A nanobody against a YjjG family nucleotidase

The target is a noncanonical pyrimidine nucleotidase of the YjjG family from Marispirochaeta aestuarii.

Target sequence: MKTYELVFIDADDTLFDYRKAEKEALSGAFQSHDISINDEIIKSYGSINKELWRKYEKNEITQEALRTERFRLLFNDLSLTIDHASFSEIYLDFLSNSAVLMENADTICRYLHENYTTVIITNGISKVQRNRFDKSPIRDCFDYLVISEEAGCNKPHIGIFEYAEQITGFSDREKMIIVGDSLTSDIAGGINYGIDTCWLNLHGTDNTKGIQPTYSVSNLLELRNIL

Starting nanobody, numbered sequentially along the chain: EVQLVESGGGLVQPGGSLRLSCTTSTSISSFDRMGWYRQAPGKQRELVASIDDDGDTLYADSMKGRFTISRDNARNTVFLEMNNLTTEDTAVYYCNAYKKLAPPRSTVYWGQGTQVTVSS

A model of the two together, with the target as the first chain:
């Protein structure tokens, strides 16, 4: 029977409702230019953003480039003449002020923090992540916040976990587990680093990626059956 | 304002040695950990070694036995001794410092980096 001491847990789409935050931030930023968003804009942005974050996972784009490139591509698709760097700053400001939790995220964060060393580990932007954790009900429910932009490396690469070893002083991989919703980021990252993994499969999606987690759960509260 | 300045990089032949230095504008005792990272072109930044305020060291698995991290509190300097260098060690080497604040708050400082090139 494995006994864990350190739990890595993802932020977006694990603890925070990123889809809702993204929609609200996109709406706010477009409204500042007197444009109402619609389903076509949301779908186009979602597709572009997903592809760019996939490239980021593969080390094919820097995070600095990603945060403006997504709007350059979007505005080209929409035939809009808006300064994409300026728009990106407005968008990130709205995004950083959103702290909408996933169902039971506060309950599970308190449970994990009481029983384990808890490390939030996220492929994200420092300004966004630090501000929204500070504004959230879970701001005091974890020990460390590890952000790819600050570390200079990202999931699924082992460098971000090595960065976490440096800041926590904890290196016993046999006593570590990562929890996250992304097979290609969280689960692949844990496997690459050599720790146990728990896939949070909120939507009942079939695992067609050939990436085998140690555990799978269908909601956050089920983590108490493993941890 | 905390500043970290790396030095000691340069061109070296395979099998050679270099000593990198990272000098801080404040006392290195004020940081919980300091470390060396490197980033090769097209690759992610990766840990090389770190050292805490008690002198405890951590090395990336691939670096063990060839590299040594040490500190000199009097000079506010952390060193990286690199031996038996290969072309795989070619990268920009970065110094960093980590300071824990009231949990979970923290801050990290990075230097500008120093280039190490290993080639014949």
């Amino acid at each position: 029977m494995k006994t864990y001491e350190l739990v890595f847990i993802d932020a977006d789409d694990t603890l925070f409702d990123y889809r809702k935050a993204e929609k609200e931030a996109l709406s706010g930023a477009f409204q500042s230019h007197d444009i109402s968003i619609n389903d076509e804009i949301i779908k186009s942005y979602g597709s572009i953003n997903k592809e760019l974050w996939r490239k980021y996972e593969k080390n094919e784009i820097t995070q600095e480039a990603l945060r403006t490139e997504r709007f350059r591509l979007l505005f080209n698709d929409l035939s809009l003449t808006i300064d994409h760097a300026s728009f990106s700053e407005i968008y990130l400001d709205f995004l950083s002020n959103s702290a909408v939790l996933m169902e039971n995220a506060d309950t599970i964060c308190r449970y994990l923090h009481e029983n384990y060393t808890t490390v939030i580990i996220t492929n994200g932007i420092s300004k966004v992540q630090r501000n929204r954790f500070d504004k959230s009900p879970i701001r005091d429910c974890f020990d460390y916040l590890v952000i790819s932009e600050e570390a200079g490396c990202n999931k699924p690469h082992i460098g971000i976990f090595e960065y976490a070893e440096q800041i926590t002083g904890f290196s016993d991989r046999e006593k570590m587990i990562i929890v996250g919703d992304s097979l290609t980021s969280d689960i692949a990252g844990g496997i690459n680093y050599g720790i146990d993994t728990c896939w949070l499969n909120l939507h009942g999606t079939d695992n067609t990626k050939g990436i085998q987690p140690t555990y799978s759960v269908s909601n956050l509260l089920e983590l108490r059956n493993i941890l | 304002e905390v500043q970290l300045v790396e030095s000691g990089g340069g061109l070296v032949q395979p099998g050679g040695s270099l000593r990198l230095s990272c000098t801080t504008s404040t006392s290195i005792s004020s940081f919980d950990r300091m470390g060396w990272y490197r980033q090769a072109p097209g690759k992610q930044r990766e840990l090389v070694a770190s050292i805490d305020d008690d002198g405890d060291t951590l090395y990336a698995d691939s670096m063990k036995g060839r590299f040594t991290i040490s500190r000199d509190n009097a000079r506010n300097t952390v060193f990286l001794e690199m031996n038996n260098l290969t072309t795989e060690d070619t990268a920009v080497y970065y110094c960093n410092a980590y300071k824990k604040l009231a949990p979970p708050r923290s801050t990290v400082y990075w230097g500008q980096g120093t280039q190490v090139t290993v080639s014949s």

All structures and binding outcomes here are computed, not measured by experiment.

The first mutant is N96K, in CDR3, where the binder's Asn96 hydrogen bonds to the target's Gln166. With N96K, the predicted association deteriorates sharply. No reliable pose emerges, possibly because a long, charged lysine cannot replace a compact amide here. The starting design remains the baseline.

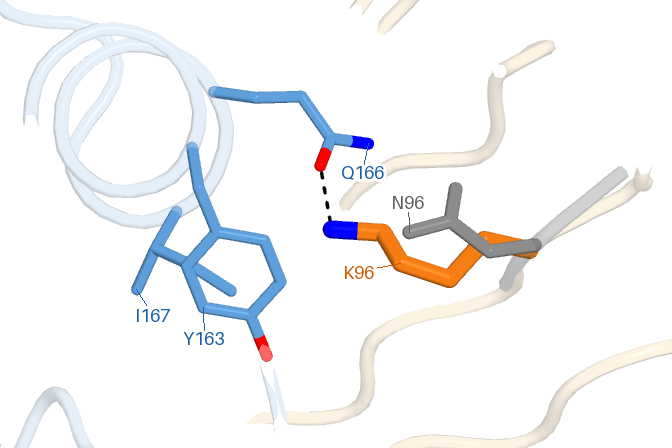
N96K near target Tyr163, Gln166 and Ile167, with the old side chain gray, the new one orange and target residues blue. In every panel, a dashed line is a polar contact in that particular model; the text follows the consensus of the predictions, so the two can differ.

Consider S106I, at a CDR3 serine that only grazes the target's Arg130. The predicted affinity falls far below the baseline. The complex cannot be modelled with confidence, and so slight an original contact does little to explain why. Serine stays.

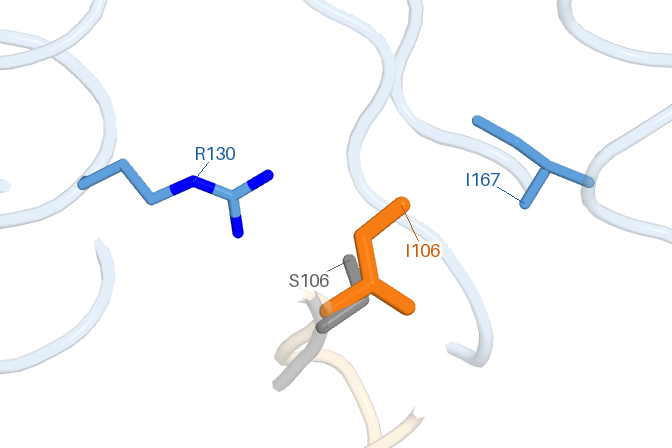
S106I with target Arg130 and Ile167.

G35D changes a CDR1 glycine that brushes the target's Gln166. Carrying it, the nanobody is predicted to be a much weaker binder, with no dependable pose. A carboxylate may be hard to bury where there was no side chain at all, and the mutation is dropped.

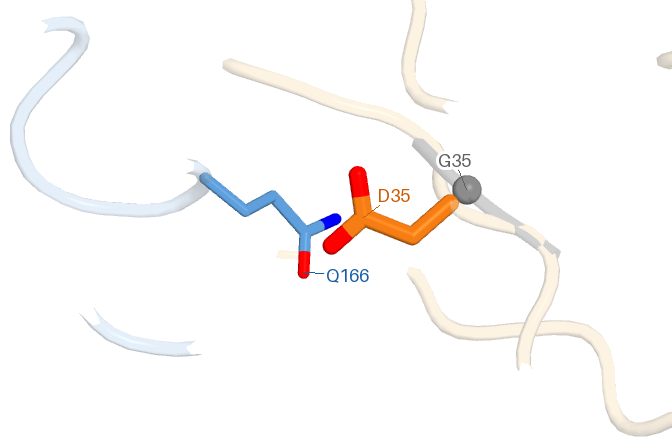
G35D laid onto the earlier design's pose, with target Gln166.

Tyr98, in CDR3, rests against the target's Ile167. With Y98I in place, the binder outperforms the baseline in the prediction. Ile98 packs against both Gln166 and Ile167, while the binder's Ser50 gains a hydrogen bond to Gln166 and its Arg33 and Tyr37 lose theirs. A smaller, branched hydrophobe probably fits this helix more closely. This mutant becomes the baseline.

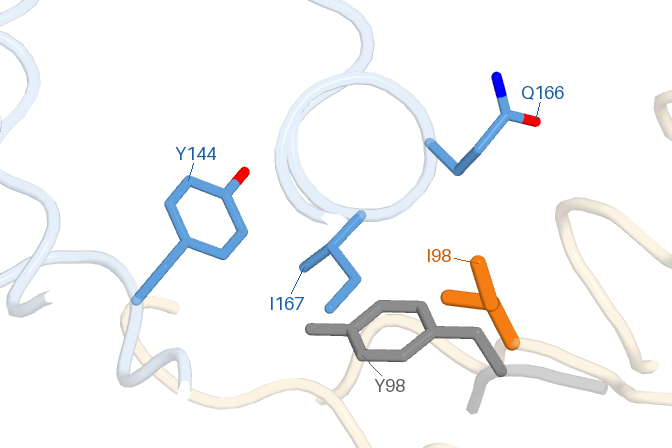
Y98I with target Tyr144, Gln166 and Ile167.

Pro103, also in CDR3, has no persistent contact with the target. With P103R, the modelled association seems to hold. The arginine hydrogen bonds to the target's His113 and forms a salt bridge with Asp143, but such peripheral pairings may barely repay the cost of shedding water. Proline is retained.

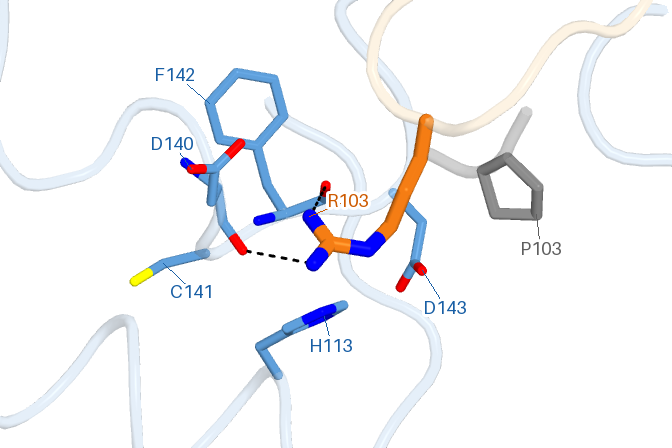
P103R with target His113, Phe142 and Asp143.

Next door, consider P104Y, which replaces a proline lying against the target's Phe142 and Asp143. The computed affinity is lowered. Tyrosine keeps the Asp143 contact but loses Phe142, and a new hydrogen bond from the binder's Lys100 to the target's Tyr144 does not compensate. Proline's rigid ring probably helps seat the loop, and it stays.

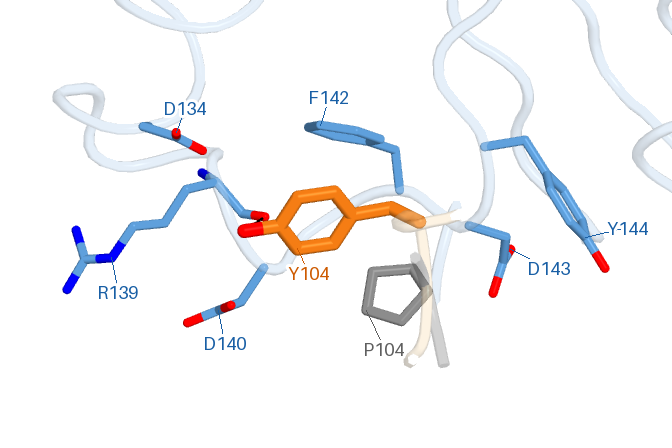
P104Y with target Phe142, Asp143 and Tyr144.

Val108 of CDR3 packs against the target's Ile167 in the baseline. Carrying V108L, the nanobody is expected to bind far more weakly. It has no convincing pose, which suggests that this spot needs valine's compact shape as well as its hydrophobicity. The baseline is unchanged.

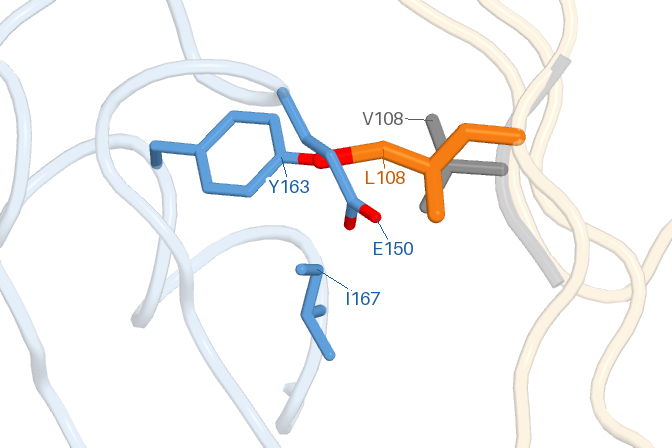
V108L with target Glu150, Tyr163 and Ile167.

Arg105, in CDR3, forms a salt bridge with the target's Asp134. With R105L in place, the binder is predicted to underperform the baseline. Leucine only skims the target's Arg130, and several framework contacts rearrange. The likely cost is leaving Asp134 without a contact from this position, so the mutation is set aside.

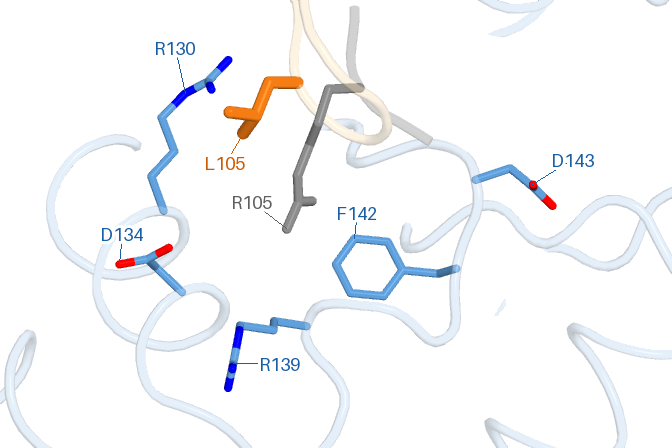
R105L with target Arg130 and Asp134.

In the current baseline, the binder's Ser106 lightly touches the target's Tyr144 and Ile167. With S106H, the predicted association is about the same. Histidine hydrogen bonds to the target's Tyr163 and packs on Ile167, but the binder's Tyr37 and Val108 lose their respective packing on those residues. This looks like an even trade, and serine is kept. Since histidine fits, size alone cannot explain the isoleucine result.

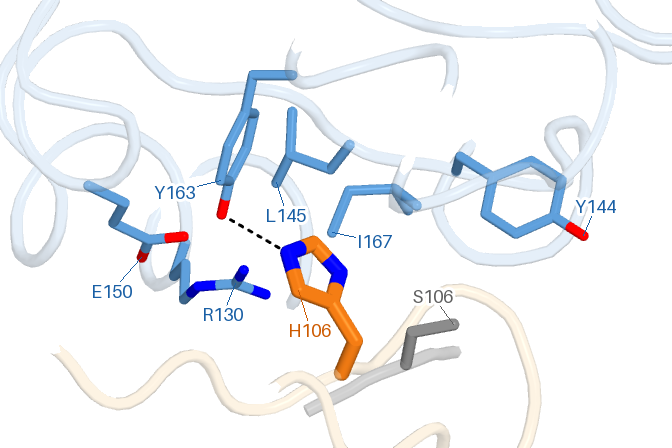
S106H with target Tyr144, Tyr163 and Ile167.

Consider S50D, at the CDR2 serine that now hydrogen bonds to the target's Gln166. The predicted affinity drops steeply, and no trustworthy pose is found. As at binder position 35, a charge crowded against Gln166 may be too costly to desolvate. Ser50 remains.

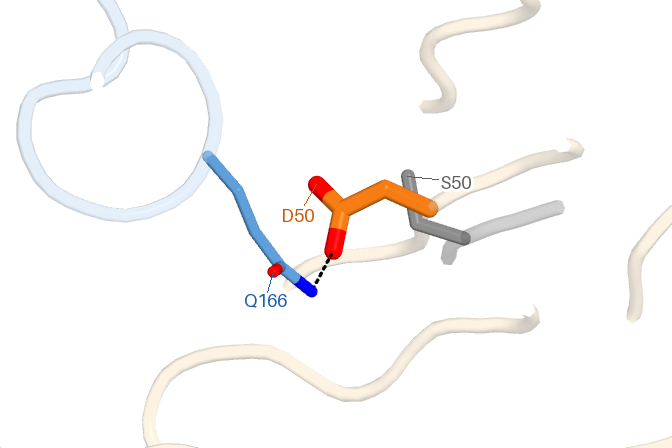
S50D with target Gln166.

R105Y again replaces the binder arginine paired with the target's Asp134. Carrying it, the nanobody is predicted to bind more strongly than the baseline. Tyrosine hydrogen bonds to Asp134 and packs against the target's Leu145, and the binder's Arg33 and Tyr37 recover their hydrogen bonds to Gln166. The ring may help by spanning both Asp134 and Leu145, although the distant changes could also contribute. This is the new baseline.

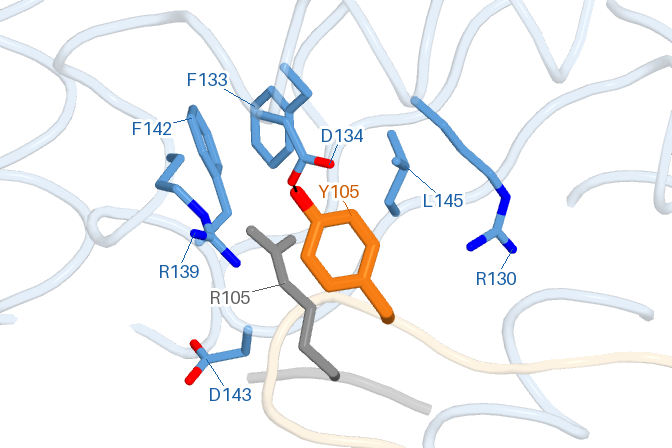
R105Y with target Asp134 and Leu145.

Leu58, in CDR2, lies against the target's Glu165. With L58D in place, the binder falls short of the baseline in the prediction. Aspartate gains a hydrogen bond to Gln166 but sits close to the like charge of Glu165, and the bonds from the binder's Arg33 and Tyr37 disappear. Repulsion is a likely cause, and leucine stays.

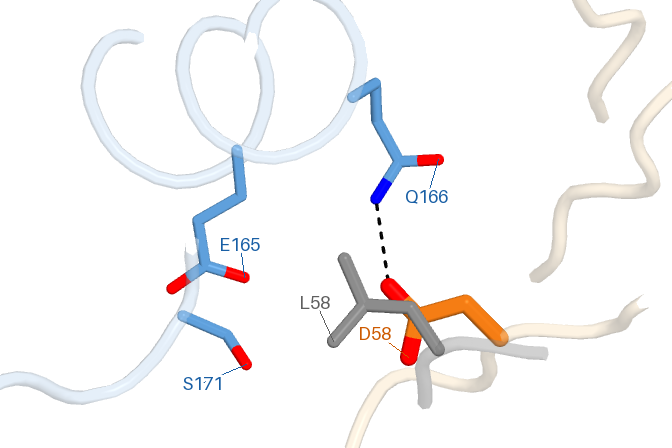
L58D with target Glu165 and Gln166.

The binder's Ile98 packs on the target's Gln166 and Ile167. With I98T, the modelled association deteriorates severely, leaving no credible pose. Threonine keeps the branching but is shorter and polar. Taken with the original tyrosine, this suggests a preference for a medium-sized hydrophobe, and isoleucine is kept.

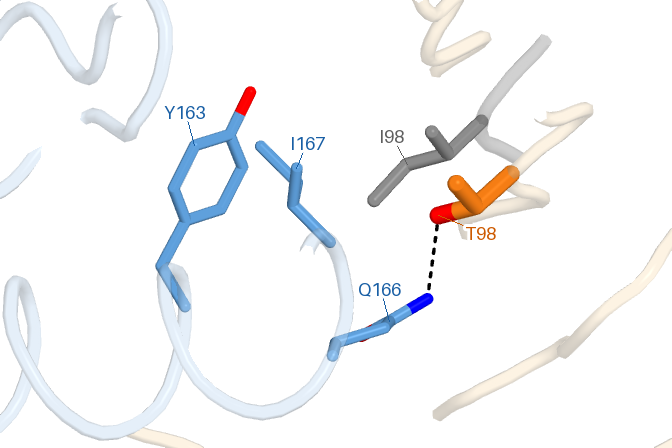
I98T with target Tyr163, Gln166 and Ile167.

Consider R33T, in CDR1, where arginine packs on the target's Gln166 and hydrogen bonds to its backbone. The predicted affinity is raised. Threonine keeps the packing without that bond, and the binder's Glu46 gains contact with the target's Ile158. Perhaps a short side chain is easier to accommodate, though the contacts give no clear explanation. R33T joins the baseline.

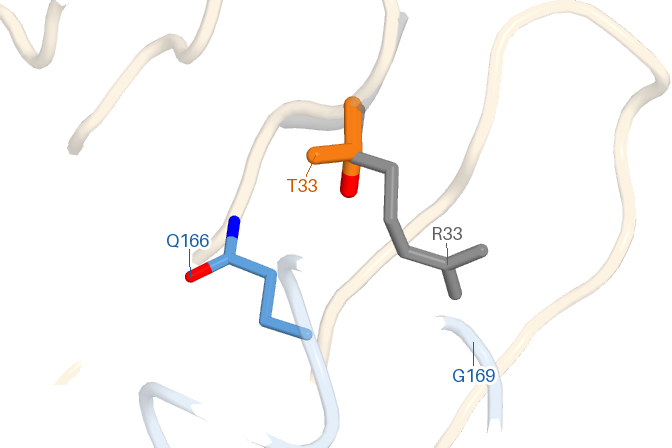
R33T with target Gln166 and Gly169.

Y105F removes the binder hydroxyl that bonds to the target's Asp134, leaving the ring that meets Leu145. Carrying it, the nanobody is predicted to bind about as well as the baseline. Phenylalanine packs on the target's Arg130, Asp134 and Leu145, so the hydrogen bond appears dispensable when a ring covers the patch. Tyrosine is retained.

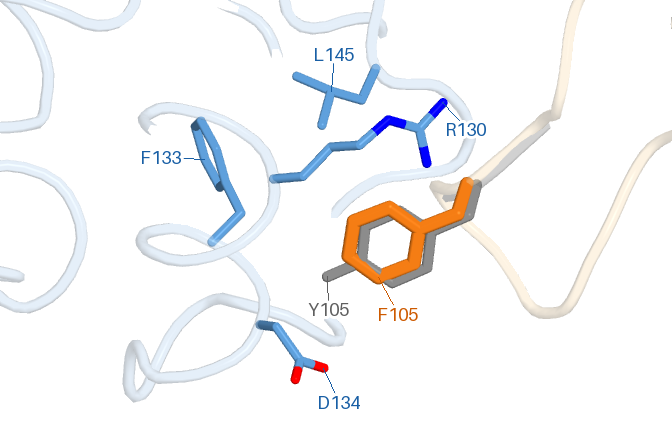
Y105F with target Arg130, Asp134 and Leu145.

Y105R puts arginine back in place of the tyrosine touching the target's Asp134 and Leu145. With this reversion, the binder matches the baseline in the prediction. The Asp134 salt bridge returns, while the binder's Pro104 loses its hold on Leu145. Tyrosine stays, but its earlier advantage does not recur with Thr33 present and may depend on context. What arginine and both aromatics share, unlike leucine, is contact with Asp134.

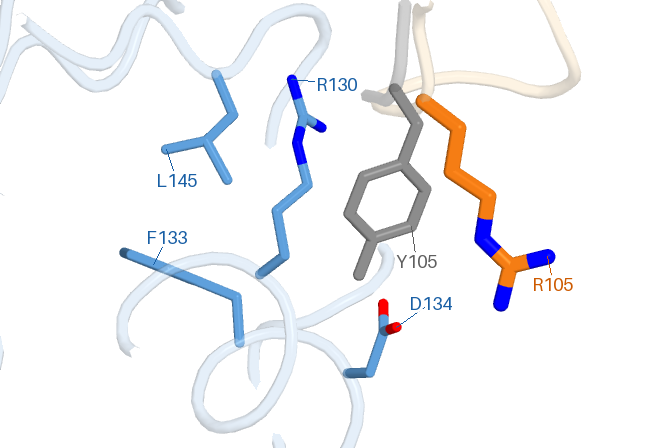
Y105R with target Asp134 and Leu145.

The binder's Pro103 now just grazes the target's Phe142 and Asp143. With P103V, the computed association appears unchanged. Valine packs on Asp143, while neighboring Pro104 gains that contact and loses its packing on Leu145. As with arginine, extra contact at this edge seems to add little, and the baseline stands.

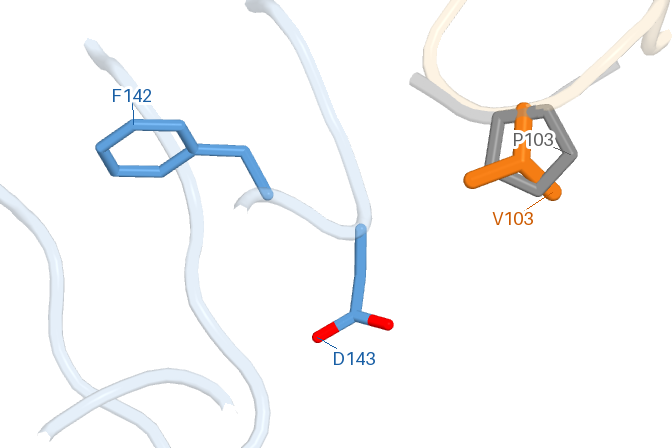
P103V with target Phe142 and Asp143.

The best design overall carries Y98I, R105Y and R33T. It has a confidently modelled interface and is predicted to bind far better than the starting nanobody.

Final sequence: EVQLVESGGGLVQPGGSLRLSCTTSTSISSFDTMGWYRQAPGKQRELVASIDDDGDTLYADSMKGRFTISRDNARNTVFLEMNNLTTEDTAVYYCNAIKKLAPPYSTVYWGQGTQVTVSS

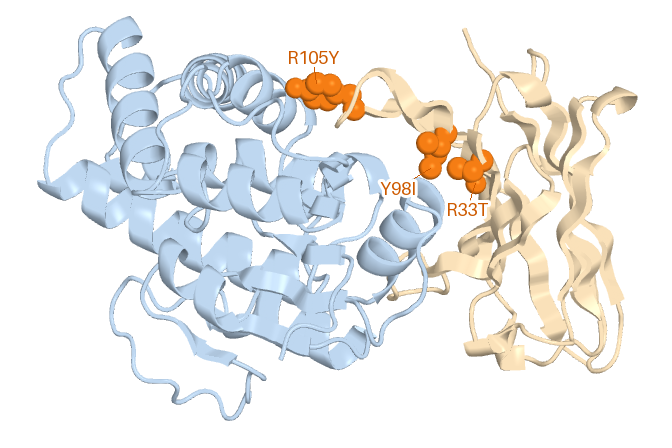
The final complex, with the target pale blue, the binder pale orange and side chains that differ from the start as orange spheres.

The predictions favor a close, largely uncharged fit around the target helix bearing Tyr163, Gln166 and Ile167. On the binder, that means a medium hydrophobe such as isoleucine at 98, valine at 108, Asn96 and Tyr37 as hydrogen-bond partners for Gln166, and small residues at 33, 35 and 50. The framework extends the interface through Gln44, Leu47 and Trp110, although these were never varied.

At the target's Asp134 and the stretch from Phe142 to Leu145, the models favor proline at binder position 104 and an aromatic or arginine at 105. Position 103 tolerates change without gain, and 106 accepts serine or histidine. The predictions argue against aspartate at 35, 50 or 58, lysine at 96, threonine at 98, tyrosine at 104, leucine at 105 or 108, and isoleucine at 106.